# Fitting an antibody to the loops of an M67 family peptidase

How do you grip a surface made mostly of loops? Our site, on a bacterial M67 family peptidase, mixes prolines and other nonpolar side chains with exposed backbone and a few charges. A binder has to cover the greasy parts without leaving buried polar groups unpaired.

Here is the target: MIEIPKNIYEEMISYVRSKLPNEACGILAGTDNCVKRIYKMRNVDESPESYLMDPHEQIRVMKDIRENDMKMLAIFHSHPYTPARPSEKDINMAFYDDVHYIIISFMTNIPDVKAFKIIEKTTTMEKIIIKD

And here is our starting antibody Fv: VH: DVQLQESGPSLVKPSQTLSLTCSVTGDPSSVYLWSWIRKFPGNRLEYMGYVNDGEDTVYNPSLKSRISITRDTSKNQYYLDLNSVTTEDTATYYCANGIQGYWGQGTLVTVSA VL: DIVLTQSPATLSVTPGNSVSLSCRASQSVSSRLHWYQQKSHESPRLLIKAAGYLQSGIPSRFSGSGSGTDFTLSINSVETEDFGMYFCQQVYSKNSTFGGGTKLEIK

All structures and binding effects here are computed, and none of these binders has been made or tested. Numbering runs sequentially along each chain. Binder residues carry the label VH or VL, and unlabelled residues are the target's. We compare each candidate with the baseline, the best design so far.

## VH Y32F + VL R32Y

VH Tyr32 lies against Arg17, Leu20, Phe106 and Pro111 and hydrogen-bonds to the Asn109 backbone. VL Arg32 bonds to the Pro48 backbone and touches Glu49.

With both mutations, the binder is predicted to bind about as before, so the baseline stays. The phenylalanine loses the hydrogen bond and Pro111, while the new tyrosine keeps the arginine's contacts and adds packing on Pro48. Losses and gains may cancel.

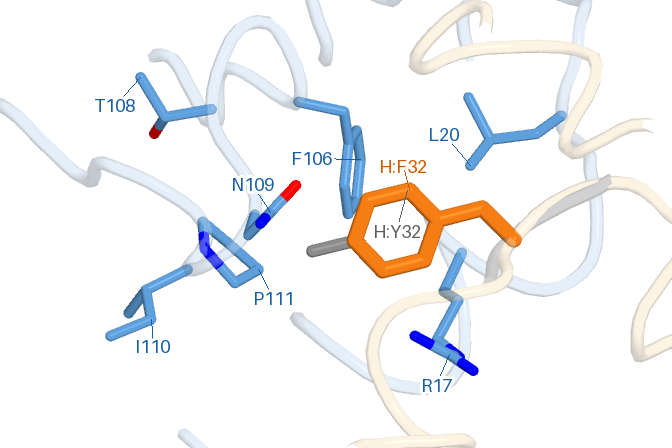
VH Y32F near Arg17, Leu20, Phe106 and Asn109, with the old side chain gray, the new one orange and target residues blue. Only one of the repeated predictions is pictured each time, with dashes for its possible hydrogen bonds; a bond that most other predictions lack is treated as absent in the text.

## VL S30K

VL Ser30, in CDR-L1, hydrogen-bonds to Glu49. For lysine here, the prediction is improved binding, and S30K enters the baseline.

The lysine rests against Glu49 without that hydrogen bond. A positive charge near the carboxylate may help, but no salt bridge appears, so the reason is uncertain.

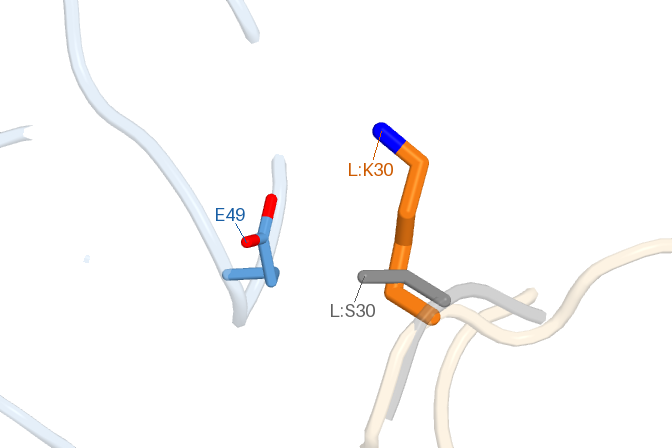
VL S30K beside Glu49.

## VL V91L

VL Val91, in CDR-L3, sits against Tyr81. The leucine variant is expected to bind far less tightly than the baseline, and we keep valine.

Leucine still meets Tyr81, but VH Gln100 loses its bonds to the Phe106 and Thr108 backbone. Extra bulk in a snug space may shift the fit across both chains.

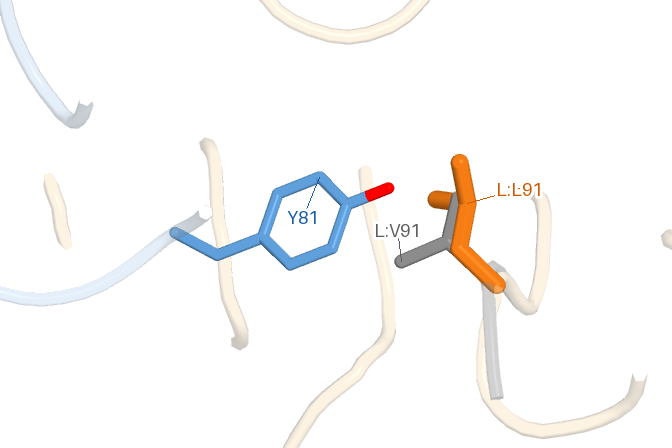
VL V91L beside Tyr81.

## VL Y53L

VL Tyr53, in CDR-L2, covers Thr82, Pro83 and Met107. With leucine there, the modelled complex is likely much looser, so tyrosine stays.

No reliable pose emerges, leaving no new contacts to inspect. Plausibly, a branched side chain cannot replace a flat ring against proline and methionine.

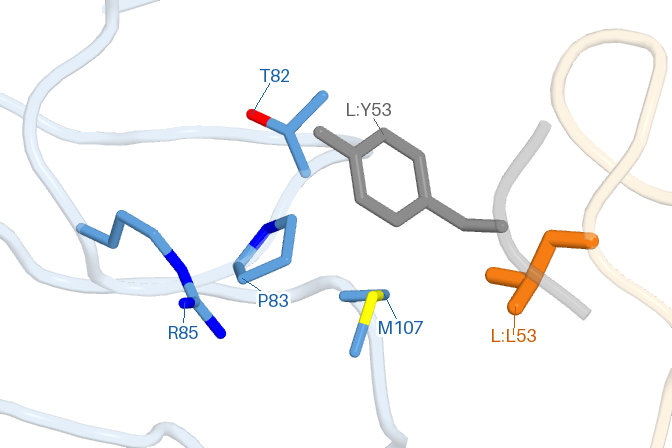
VL Y53L with Thr82, Pro83, Arg85 and Met107.

## VH S30Y + VH V31I + VH Q100V + VL R32A

VH Ser30 grazes Asn109, and the VH Val31 backbone bonds to Arg17. VH Gln100 bonds to the Phe106 and Thr108 backbone, while VL Arg32 engages Pro48 and Glu49.

Together, these mutations are predicted to reduce affinity sharply, and the baseline stands. VH Tyr30 reaches Asn109 and Ile110, VH Ile31 keeps the backbone bond, and VL Ser31 and VL Ala32 bond to Glu49 through their backbones. But VH Val100 only skims its loop, and CDR-H2 loses contacts with Ser18. Those losses may matter, though we cannot blame any one mutation.

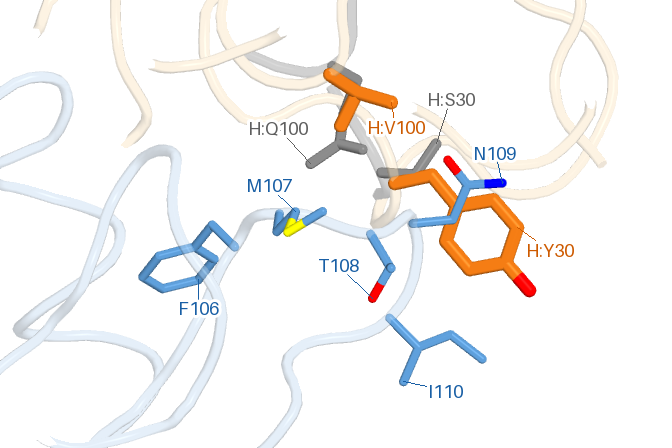
VH Q100V + VH S30Y along the target's stretch from Phe106 to Ile110.

## VH D53E + VL V91Y

VH Asp53, in CDR-H2, forms a salt bridge with Arg17 and touches Ser18. VL Val91 meets Tyr81.

Carrying this pair, the binder is predicted to bind far less readily, so we drop it. The salt bridge and Tyr81 contact survive, but the glutamate leaves Ser18, and hydrogen bonds from VH Val31, VH Tyr32 and VH Gln100 disappear. Both replacements are larger, and either could push neighbouring loops out of register.

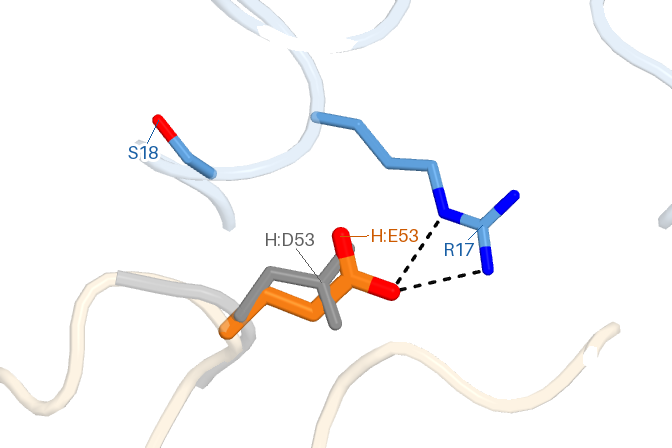
VH D53E beside Arg17 and Ser18.

## VH D56N + VH Y102F + VL Y53W + VL Y92K

VH Asp56 brushes Ser18, and VH Tyr102 touches and hydrogen-bonds to Asn109. VL Tyr53 covers Thr82, Pro83 and Met107, and VL Tyr92 leans on Glu49.

The calculation returns greatly impaired binding, and we keep none of these. VH Asn56 and VL Lys92 retain their predecessors' contacts, but VH Phe102 loses the hydrogen bond, and the tryptophan trades Thr82 for Arg85. VH Gly54 also loses its backbone bond to Ser18. The missing hydroxyl and the larger ring are both suspects.

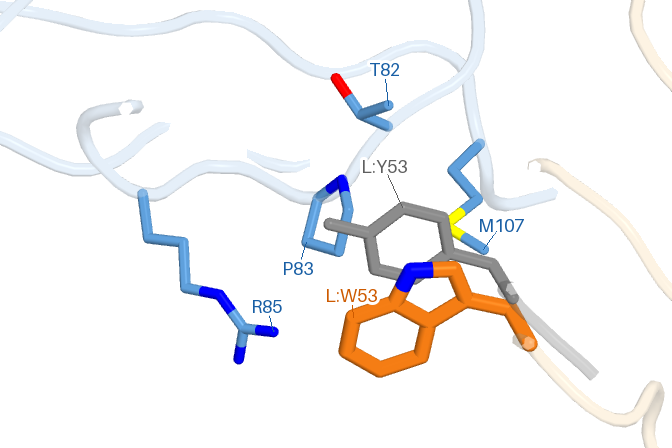
VL Y53W with Thr82, Pro83, Arg85 and Met107.

## VH S30D + VH Y32D

In CDR-H1, VH Ser30 sits at the edge of Asn109, while VH Tyr32 nestles among Arg17, Leu20, Phe106 and Pro111. The double aspartate variant is expected to bind far less tightly, and we set it aside.

It has no dependable pose. My inference is that a small charged group is costly where a ring covered nonpolar surface, although the two mutations are not separated.

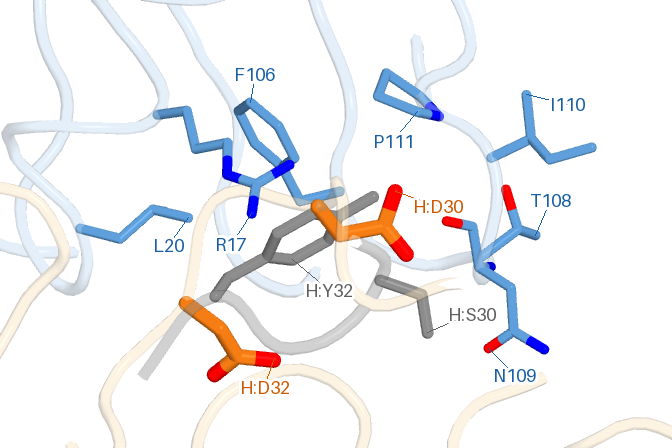
VH Y32D + VH S30D laid onto the earlier design's pose, near Arg17, Leu20, Phe106 and Asn109.

## VH Q100N + VL K30G

VH Gln100, in CDR-H3, bonds to the Phe106 and Thr108 backbone, and VL Lys30 rests on Glu49. With both shortened, the modelled complex is likely tighter, and this becomes our baseline.

VH Asn100 hydrogen-bonds to Asn109, VH Ser30 settles against that same residue, and VH Tyr32 gains a bond to the Ile110 backbone. VL Gly30 hardly reaches Glu49, but the VL Ser31 backbone now bonds to it. Smaller side chains may let their neighbours settle, outweighing a lost bond between VH Gly54 and Ser18. The lysine is evidently dispensable in this combination.

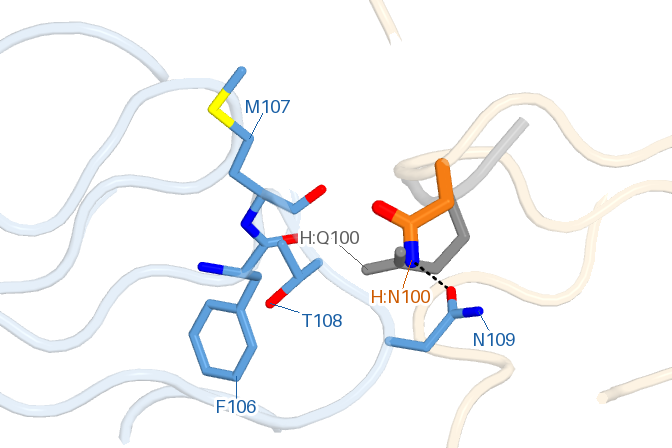
VH Q100N with Phe106, Met107, Thr108 and Asn109.

## VL Y53S

We return to VL Tyr53, over Thr82, Pro83 and Met107. Serine, compared with the baseline, is predicted to reduce affinity greatly, and is not kept.

Only the Met107 contact remains. Serine offers a hydroxyl and leucine offered nonpolar bulk, yet neither substitutes, which suggests that the ring's shape and reach matter.

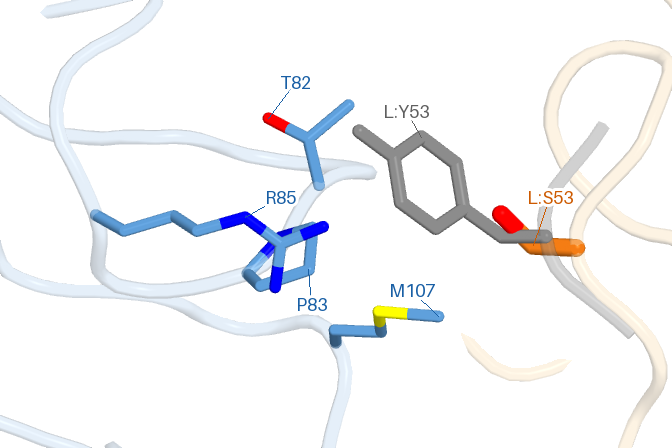
VL Y53S with Thr82, Pro83, Arg85 and Met107.

## VH L33R

VH Leu33, in CDR-H1, presses on Pro21. With arginine there, the binder is predicted to bind much less readily, so leucine stays.

No trustworthy pose is found. Proline's ring offers nothing to balance a charge, so a long, cationic side chain is probably hard to accommodate.

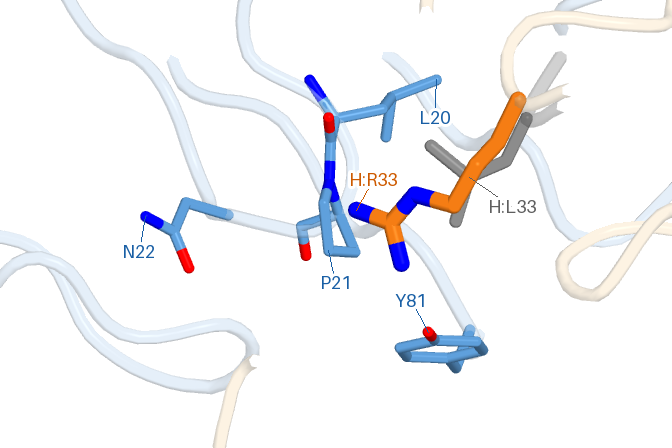
VH L33R laid onto the earlier design's pose, near Leu20, Pro21, Asn22 and Tyr81.

## VH P28S

VH Pro28, also in CDR-H1, makes no lasting contact with the target. For serine, the prediction is essentially unaltered binding, and the baseline remains.

Serine makes no lasting contact either, so the position probably tolerates this change because it lies outside the interface.

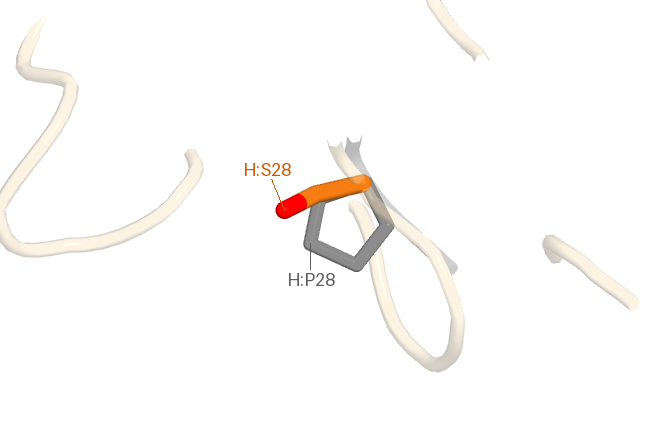
VH P28S, with no target residue near enough to draw.

## VH E55D + VH N100L + VL R32A + VL S96H

VH Glu55 and VL Ser96 have no persistent target contacts, and VH Asn100 bonds to Asn109. In this baseline, VL Arg32 bonds to the Pro48 backbone, touches Pro48 and Tyr81, and forms a salt bridge with Glu49.

This variant is expected to bind more tightly, and we carry all its mutations forward. VH Leu100 lies against Thr108 and Asn109, VL His96 reaches Pro21, and VL Ala32 touches Glu49 and bonds to it through its backbone. VH Asp55 stays out of contact. Added packing may repay the lost polar bonds, but no mutation earns sole credit. Remember that R32A also appeared in a candidate that fared far worse.

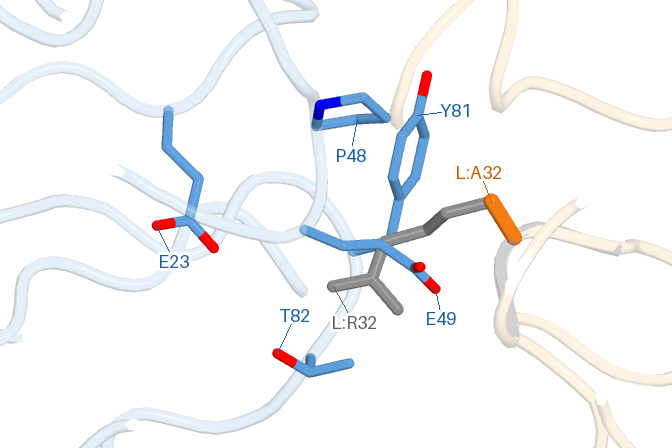
VL R32A near Pro48, Glu49 and Tyr81.

## VH Y50V + VH D53E

In CDR-H2, VH Tyr50 covers Pro21, while VH Asp53 pairs with Arg17 and touches Ser18. The modelled complex bearing both mutations is likely far looser, so the baseline holds.

Valine falls short of Pro21. Glutamate keeps the salt bridge but leaves Ser18, and the backbone bonds from VH Ser29 and VH Val31 to Arg17 vanish, as does a bond from VH Tyr32 to Thr108. Both candidates containing D53E disturb bonding to Arg17, so the longer acid may displace it, though D53E is never tried alone.

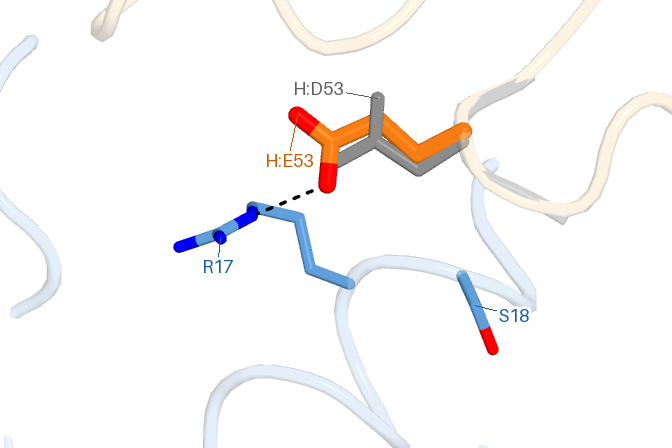
VH D53E with Arg17 and Ser18.

## VH E55D + VH Q100L + VL S30G + VL R32A + VL S96H

These are the net mutations in our best design, which has a confidently modelled interface and is predicted to bind far better than the start.

Here is its sequence: VH: DVQLQESGPSLVKPSQTLSLTCSVTGDPSSVYLWSWIRKFPGNRLEYMGYVNDGDDTVYNPSLKSRISITRDTSKNQYYLDLNSVTTEDTATYYCANGILGYWGQGTLVTVSA VL: DIVLTQSPATLSVTPGNSVSLSCRASQSVGSALHWYQQKSHESPRLLIKAAGYLQSGIPSRFSGSGSGTDFTLSINSVETEDFGMYFCQQVYSKNHTFGGGTKLEIK

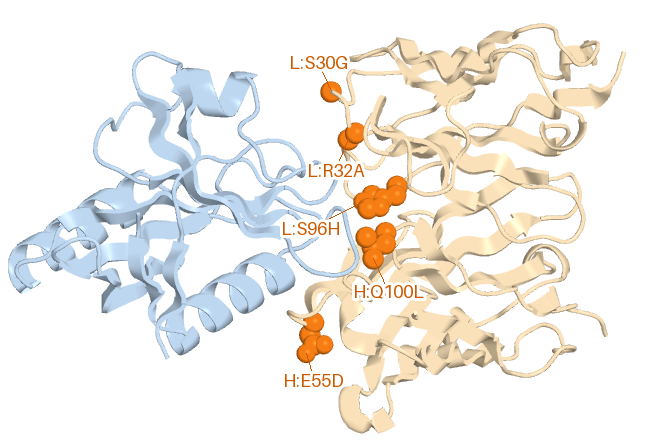
The whole final complex, with the target pale blue, the binder pale orange and side chains that differ from the start as orange spheres.

So what does this target want? The predictions favor rings and nonpolar side chains over its nonpolar patches: an aromatic at VH 32 against Leu20 and Phe106, tyrosine at VL 53 across Thr82, Pro83 and Met107, and compact valine at VL 91 against Tyr81. Around Pro21, the best design gathers VH Leu33, VH Tyr50, VH Ile99 and VL His96.

At Arg17, they favor the short acid VH Asp53, supported by backbone bonds from CDR-H1. Glu49 can be held by the CDR-L1 backbone with small residues at VL 30 and VL 32, and leucine at VH 100 suits Thr108 and Asn109, although these choices are supported only in combination.

They argue against charge at VH 33 and probably VH 32, against giving up the ring at VL 53, and against extra bulk at VL 91 and probably VH 53. A larger side chain can keep its own contact while the hydrogen bonds around it come undone.